# Tuning a minibinder against a Chitinophaga caeni prolyl isomerase

The surface this binder covered was mostly loops, spread around a few strands of a peptidyl-prolyl cis-trans isomerase from Chitinophaga caeni. It offered aromatic and aliphatic side chains, exposed backbone and scattered charges. All structures and binding effects described here were computed, not measured.

Target sequence: MGMKRFVYLLLTVCLCATACKKEESGLYDSPAQASDYEAEIKAYIAKHDIKDVERDPSGIYYKIINPGTGQDAEVIGPDDIPTINFTLTSLDGEKVLNSSNGIPTNFNGRPLKDHIAGWQLGLRKIKKGGIIWLFIPPQYAFGDAGISGLVPANTALFSELKLIDF

Starting binder: MPLFDFASDEEYEERRRERRRDHRRLYRAYRRALRRYLRSGGGPDSARLLREAQNAKMLVFASDPD

Folding the sequences together gives this model.
Amino acid sequence: MGMKRFVYLLLTVCLCATACKKEESGLYDSPAQASDYEAEIKAYIAKHDIKDVERDPSGIYYKIINPGTGQDAEVIGPDDIPTINFTLTSLDGEKVLNSSNGIPTNFNGRPLKDHIAGWQLGLRKIKKGGIIWLFIPPQYAFGDAGISGLVPANTALFSELKLIDF
Amino acid sequence: MPLFDFASDEEYEERRRERRRDHRRLYRAYRRALRRYLRSGGGPDSARLLREAQNAKMLVFASDPD
């Protein structure tokens, strides 16, 4: 497992890191982990022929399906409590892991700032009534912990969100 | 309850049953994860087990039948 894999990983990181070297911190924020999921996300997008997907600097990919209520409408804030319809689908195996089943939920009053980071980012890209598709690396979702028996560790996700109200 | 959001009352009731099944499954997953965290006694896996329990709890709240 040793030096050959480590050296190969370092060479990959060097090519990517020269363009993105800024005030990074923490051992778990390495560029190599982010790049490990970008190829999987791009492959999923290509497999399903999804057009006009955009990339956020975080490495989350998205497509605004419906931007929501008019251009002057308010953008959700961190202390607001979103009511949404959602799906969570694994990219690996394309299994629907969980869903609101078409019945909106506010997660028992959970404010935006307490949601998974991918959803925080996504819901701020649309207005009330909007719909967004998100392609989320696991570090912005359920991470290396996952949920045993339901969401495997290190699972990249596709998530459709409809912002009903806030 | 607005019936116009679904094709029929029957469809809405089926979606409610799905939510209850999801809730029970997620609640069990949450209880298992919490039990594993508590049994870890602050050992090397404790932080990861706590994050797993917190992940499960979030989805339990999404599926709350009330």
């Amino acid at each position: 497992m040793g030096m050959k894999r480590f050296v190969y990983l370092l060479l990959t990181v060097c090519l990517c890191a020269t363009a993105c070297k800024k005030e990074e911190s923490g051992l778990y924020d390495s560029p190599a982990q982010a790049s490990d999921y970008e190829a999987e996300i791009k492959a999923y997008i290509a497999k399903h022929d999804i057009k006009d997907v955009e990339r956020d600097p975080s490495g989350i990919y998205y497509k605004i399906i419906n931007p929501g209520t008019g251009q002057d409408a308010e953008v959700i804030g961190p202390d607001d409590i979103p009511t949404i319809n959602f799906t969570l689908t694994s990219l690996d195996g394309e299994k629907v892991l969980n869903s609101s089943n078409g019945i909106p939920t506010n997660f028992n009053g959970r404010p935006l700032k307490d949601h998974i980071a991918g959803w925080q980012l996504g819901l701020r890209k649309i207005k009330k009534g909007g719909i967004i598709w998100l392609f989320i690396p696991p570090q912005y979702a359920f991470g290396d912990a996952g949920i045993s028996g339901l969401v495997p560790a290190n699972t990249a996700l596709f998530s459709e969100l409809k912002l009903i109200d806030f | 309850m607005p019936l116009f959001d679904f094709a029929s009352d029957e469809e809405y009731e089926e979606r409610r049953r799905e939510r209850r099944r999801d809730h029970r499954r997620l609640y069990r997953a949450y209880r298992r994860a919490l039990r594993r965290y508590l049994r870890s006694g602050g050992g090397p896996d404790s932080a990861r087990l706590l994050r797993e329990a917190q992940n499960a709890k979030m989805l339990v709240f999404a599926s709350d039948p009330d």

The 66-residue binder used two helices. Its opening loop and first helix gathered around the target's Ile103, while its second helix ran from the target's Asp144 and Ile147 across to Phe107 and Phe86. A script chose the mutations, and each variant was made from the best design so far and compared with it.

## 1. Alanine 29 to isoleucine

Changing alanine 29 to isoleucine gave a better predicted binder. In the first helix, alanine had only grazed the target's Ile147, Ser148 and Leu150, and isoleucine brushed these and Gly149 too. Elsewhere, binder Met58 gained the target's Phe142, while binder Arg15, Leu26 and Ala56 each lost a packing contact.

A larger hydrophobic side chain may have settled the helices differently against this loop, though such light contacts left the cause uncertain. Ile29 was carried forward.

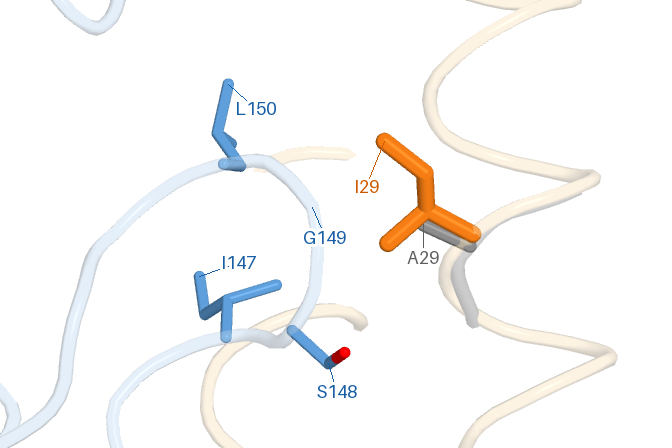
Alanine 29 (old side chain, gray, overlaid on the new pose) to isoleucine (new, orange), beside target Ile147, Ser148, Gly149 and Leu150 (blue). Dashes in these pictures mark polar contacts in a single prediction; the text follows the consensus of the predictions, so the two can differ.

## 2. Asparagine 55 to glutamine, alanine 56 to leucine

With asparagine 55 changed to glutamine and alanine 56 to leucine, the variant underperformed badly in silico and was dropped. In the second helix, Asn55 had hydrogen-bonded to the target backbone at Phe142 and Gly146 and rested against Phe142 and Ile147. Ala56 had just reached that same isoleucine.

The variant could not be placed reliably on the target. A longer amide may have spoiled the hydrogen bonds, or leucine may have crowded the loop.

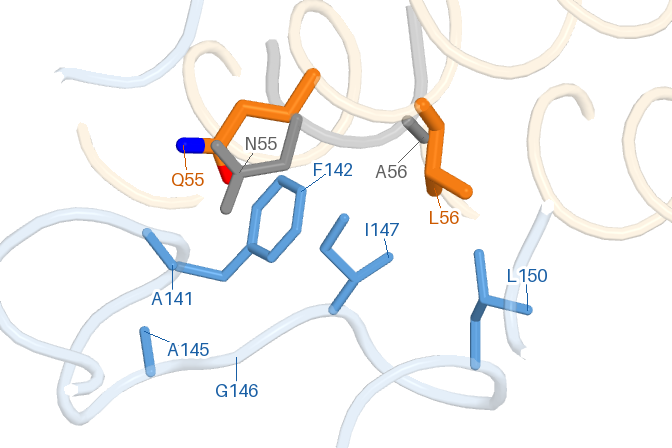
Asparagine 55 to glutamine and alanine 56 to leucine, with target Phe142, Gly146 and Ile147.

## 3. Phenylalanine 6 to glutamine

Mutating phenylalanine 6 to glutamine was predicted to be harmless. The ring, in the binder's opening loop, had lain against the target's Gly102 and Ile103, whereas glutamine found no lasting partner. That packing apparently contributed little. Like every variant that merely tied, this one was not kept.

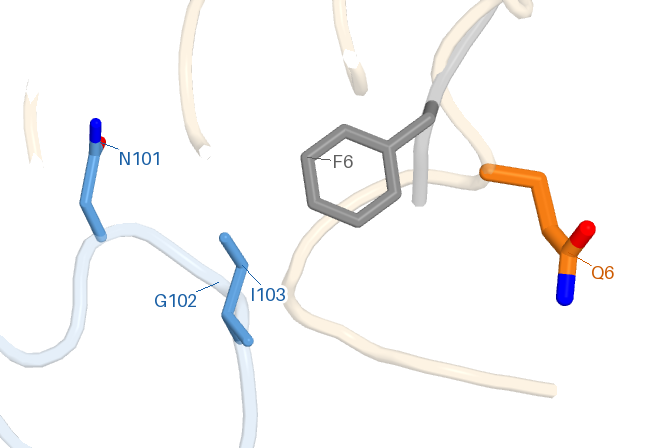
Phenylalanine 6 to glutamine, near target Asn101, Gly102 and Ile103.

## 4. Tyrosine 37 to leucine

Predicted binding stayed about level on changing tyrosine 37 to leucine. Neither side chain at this first-helix position held a contact with the target, which probably explained why the ring and its hydroxyl were dispensable.

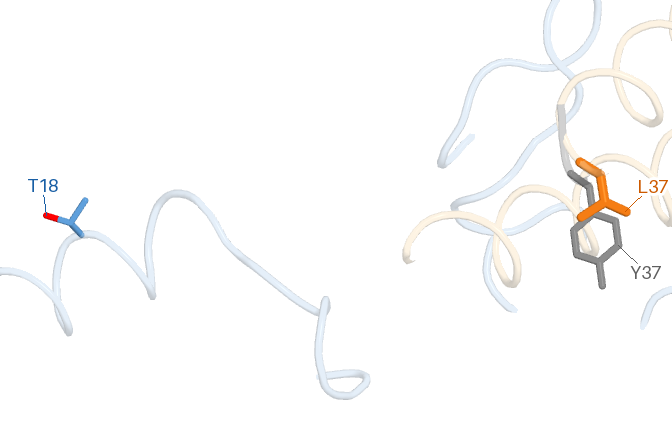
Tyrosine 37 to leucine, with target Thr18.

## 5. Methionine 58 to leucine

The mutation of methionine 58 to leucine was expected to hurt. From the second helix, methionine had reached the target's Phe107, Arg110, Ile116, Trp119 and Phe142, but leucine retained only Arg110.

Both side chains are hydrophobic, so shape was the likely difference. Methionine is long and flexible enough to thread between neighbors, while leucine is shorter and branched. Met58 stayed.

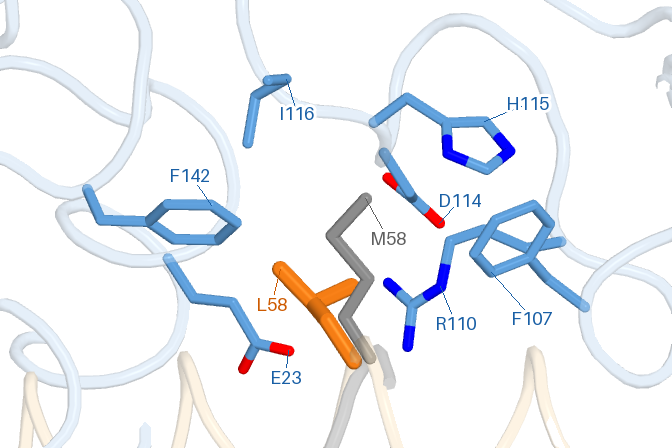
Methionine 58 to leucine, among target Phe107, Arg110, Ile116 and Phe142.

## 6. Phenylalanine 6 to isoleucine, arginine 16 to valine

Together, phenylalanine 6 to isoleucine and arginine 16 to valine made no real difference in silico. Ile6 still met the target's Gly102 but let go of Ile103. In the first helix, Val16 leaned on the target's Ile103 as arginine had, suggesting that this contact needed only some hydrocarbon and no charge.

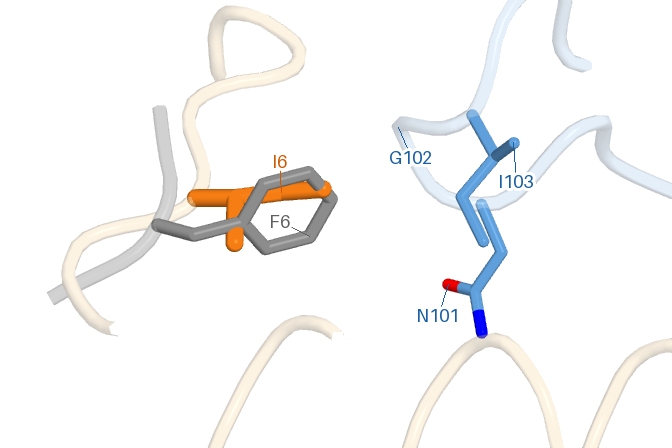
Phenylalanine 6 to isoleucine, beside target Asn101, Gly102 and Ile103.

## 7. Glutamate 18 to serine, lysine 57 to arginine

This variant changed glutamate 18 to serine and lysine 57 to arginine, and was predicted to bind about as tightly as the best design so far. Position 18, in the first helix, skimmed the target's Asn101 either way. In the second helix, Lys57 had lacked a stable partner, while arginine reached the target's Leu11.

Binder Phe61 and Asp64 also picked up contacts with the target's N-terminal segment. Touching more of that region brought no evident benefit.

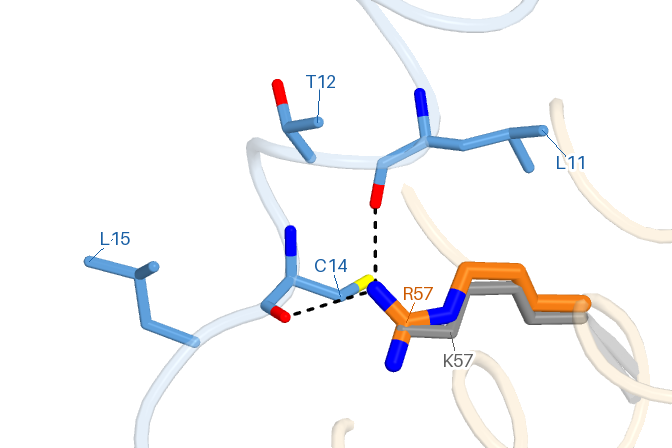
Lysine 57 to arginine, with target Leu11, Thr12, Cys14 and Leu15.

## 8. Arginine 25 to histidine, tyrosine 27 to phenylalanine

Changing arginine 25 to histidine and tyrosine 27 to phenylalanine was expected neither to help nor to hurt. Both sat in the first helix. Histidine gave up a faint contact with the target's Leu150, and phenylalanine met the target's Val7, where tyrosine had held nothing. Again, a new hydrophobic contact near the target's N terminus came without a gain.

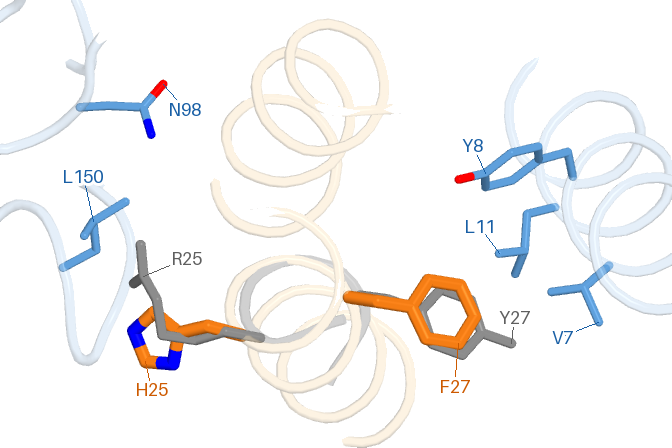
Arginine 25 to histidine and tyrosine 27 to phenylalanine, with target Val7, Tyr8, Leu11, Asn98 and Leu150.

## 9. Lysine 57 to methionine

Lysine 57 to methionine was predicted to be very harmful and was discarded. Lysine had made no persistent target contact, and methionine only grazed the target's Arg110. Yet the binder shifted, and its neighboring Met58 lost the target's Phe107, Arg110 and Ile116.

Since arginine had been tolerated here, a charged side chain may have helped maintain the pose, with a hydrophobic one encouraging another arrangement. A residue can matter without touching the target.

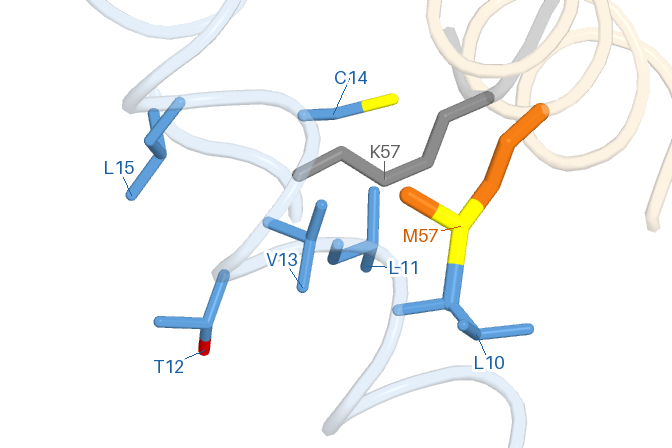
Lysine 57 to methionine, with the target stretch from Leu10 to Leu15.

## 10. Leucine 34 to isoleucine

Switching leucine 34 to isoleucine produced a comparable predicted binder. Neither isomer engaged the target from this first-helix position. Binder Met58 lost the target's Ile116, apparently a tolerable loss while its other contacts remained.

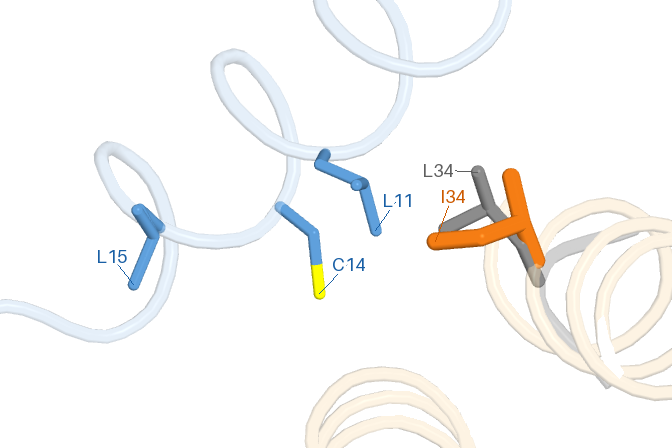
Leucine 34 to isoleucine, with target Leu11, Cys14 and Leu15.

## 11. Leucine 3 to methionine, phenylalanine 4 to glutamine

The pairing of leucine 3 to methionine and phenylalanine 4 to glutamine was predicted to be harmless. Leu3 had lightly touched the target's Gly102, and Phe4 had rested on its Asn85, Gly102, Lys162 and Ile164. Neither replacement held on to the target, further evidence that the opening loop carried little of the interface.

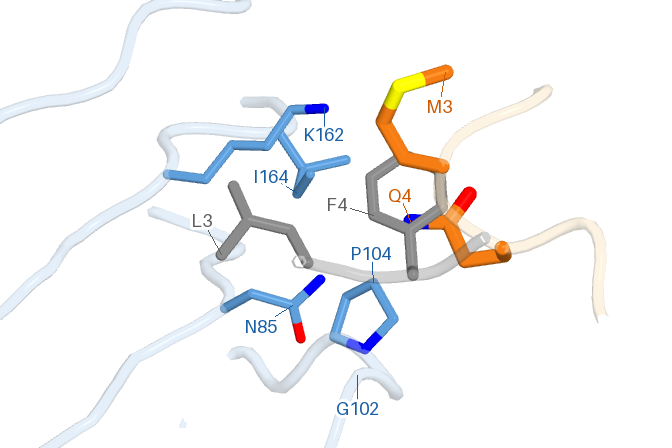
Leucine 3 to methionine and phenylalanine 4 to glutamine, with the old binder overlaid on the new pose near target Asn85, Gly102, Lys162 and Ile164.

## 12. Isoleucine 29 to alanine, leucine 59 to methionine

Returning isoleucine 29 to alanine while changing leucine 59 to methionine made a far poorer predicted binder. Ile29 had skimmed the target loop from Ile147 to Leu150, and Leu59, in the second helix, had sat against the target's Asn98 and Ile147. The variant had no dependable pose and was dropped.

It differed from the starting design only at position 59, which pointed to methionine as a problem beyond the loss of Ile29. This site seemed to prefer branched leucine, the reverse of position 58.

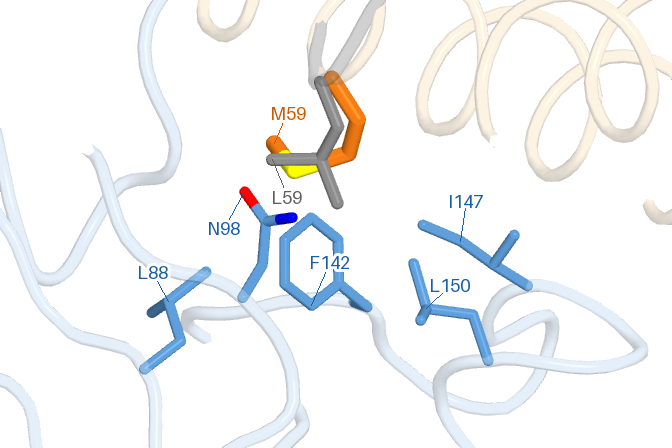
Leucine 59 to methionine, overlaid on the earlier design's pose, among target Leu88, Asn98, Phe142, Ile147 and Leu150.

## 13. Leucine 34 to methionine, phenylalanine 61 to aspartate

The variant combining leucine 34 to methionine and phenylalanine 61 to aspartate outperformed the best design so far in silico. Position 34 still had no lasting target contact. In the second helix, Asp61 preserved the ring's contacts with the target's Phe107 and Asn108 and added a salt bridge to Arg110. Binder Asp22 also gained a hydrogen bond to the target's Asn98.

Pairing a carboxylate with arginine was a plausible source of the gain, although neither mutation was tested alone. Both were carried forward.

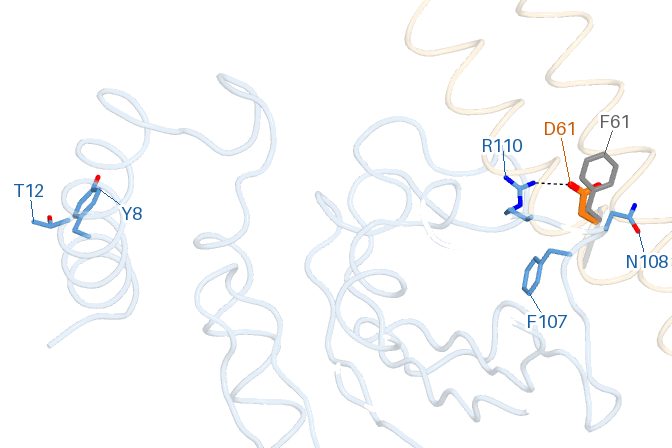
Phenylalanine 61 to aspartate, beside target Phe107, Asn108 and Arg110.

## 14. Arginine 19 to valine

Mutating arginine 19 to valine left predicted binding essentially unchanged. From the first helix, arginine had hydrogen-bonded to the target backbone at Ile103 and Pro104. Valine instead nestled against Ile103, and binder Asp22 moved its hydrogen bond from the target's Asn98 to Asn101. Hydrophobic packing may have compensated for the lost bonds.

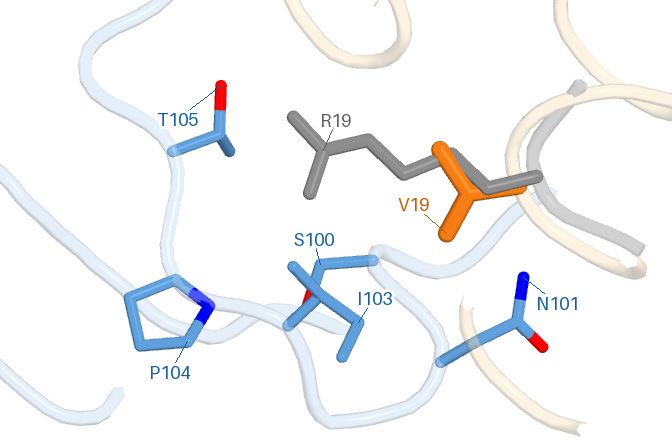
Arginine 19 to valine, near target Asn101, Ile103 and Pro104.

## 15. Proline 2 to valine, alanine 62 to glycine

Proline 2 to valine and alanine 62 to glycine were jointly neutral in silico. In the opening loop, valine just reached the target's Glu160, where proline had no regular partner. In the second helix, glycine lost alanine's packing against the target's Phe86 and Phe107 but kept the backbone hydrogen bond to Thr105. That bond needs no side chain, which perhaps made the methyl group expendable.

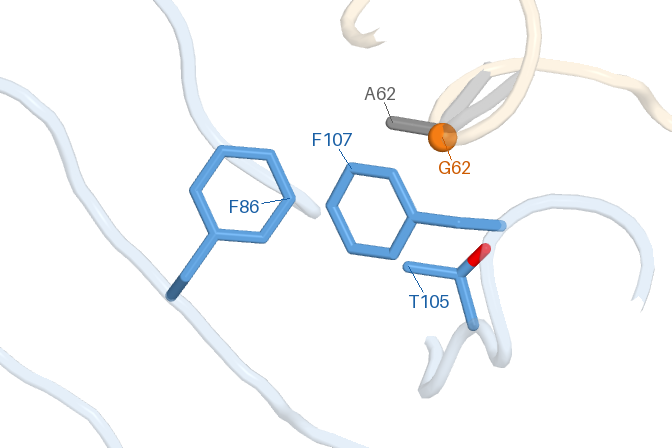
Alanine 62 to glycine, with target Phe86, Thr105 and Phe107.

## 16. Aspartate 22 to tyrosine, asparagine 55 to tyrosine

With aspartate 22 changed to tyrosine and asparagine 55 to tyrosine, the design was predicted to bind more weakly and was not kept. In the first helix, Tyr22 traded a hydrogen bond to the target's Asn98 for one to the Leu97 backbone, while lying against Asn98. Tyr55 still touched the target's Phe142 and Ile147 but lost the backbone hydrogen bonds to Phe142 and Gly146.

Both variants that replaced Asn55 underperformed, suggesting that its short amide suited this loop, though each carried a second mutation.

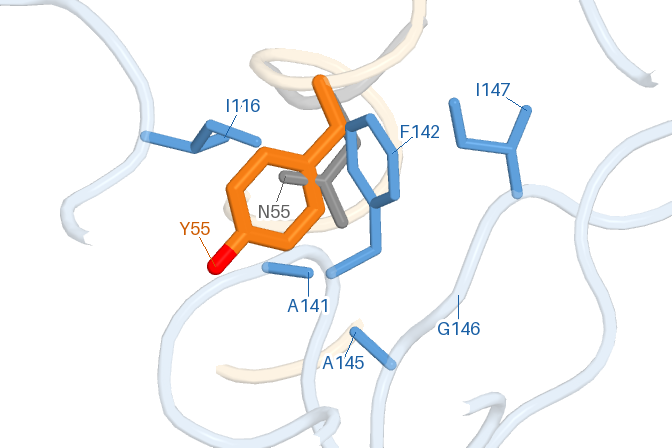
Asparagine 55 to tyrosine, beside target Phe142, Gly146 and Ile147.

## The final design and what the target favored

The best design overall was variant 13, a better predicted binder than the start, with a confidently modelled interface. It carried alanine 29 to isoleucine, leucine 34 to methionine and phenylalanine 61 to aspartate.

Final binder: MPLFDFASDEEYEERRRERRRDHRRLYRIYRRAMRRYLRSGGGPDSARLLREAQNAKMLVDASDPD

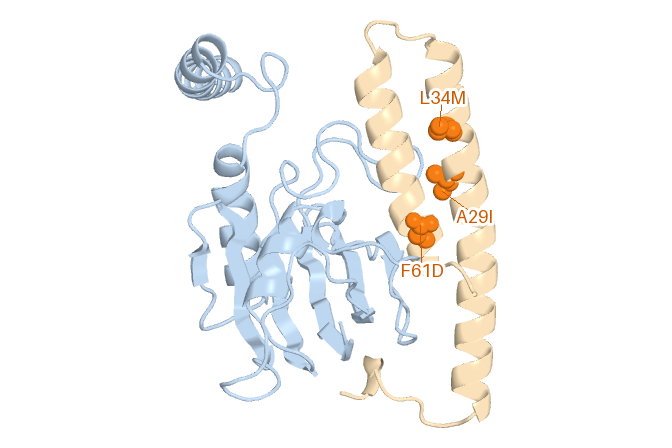
The final complex, with the target in pale blue, the binder in pale orange and the side chains that differ from the start as orange spheres.

The predictions favored an interface carried by the binder's second helix. They preferred flexible methionine at 58, among the target's Phe107, Ile116, Trp119 and Phe142, and leucine at 59, against its Asn98 and Ile147. Paired mutations suggested a short amide at 55 for the target's exposed backbone and an acidic residue at 61 facing its Arg110. In the first helix, isoleucine was favored over alanine at 29.

The predictions argued against leucine at 58, methionine at 59, added bulk around 55 and 56, and trading the positive charge at 57 for methionine. The opening loop and several first-helix positions tolerated change, while extra contacts with the target's N-terminal segment brought no predicted gain in binding.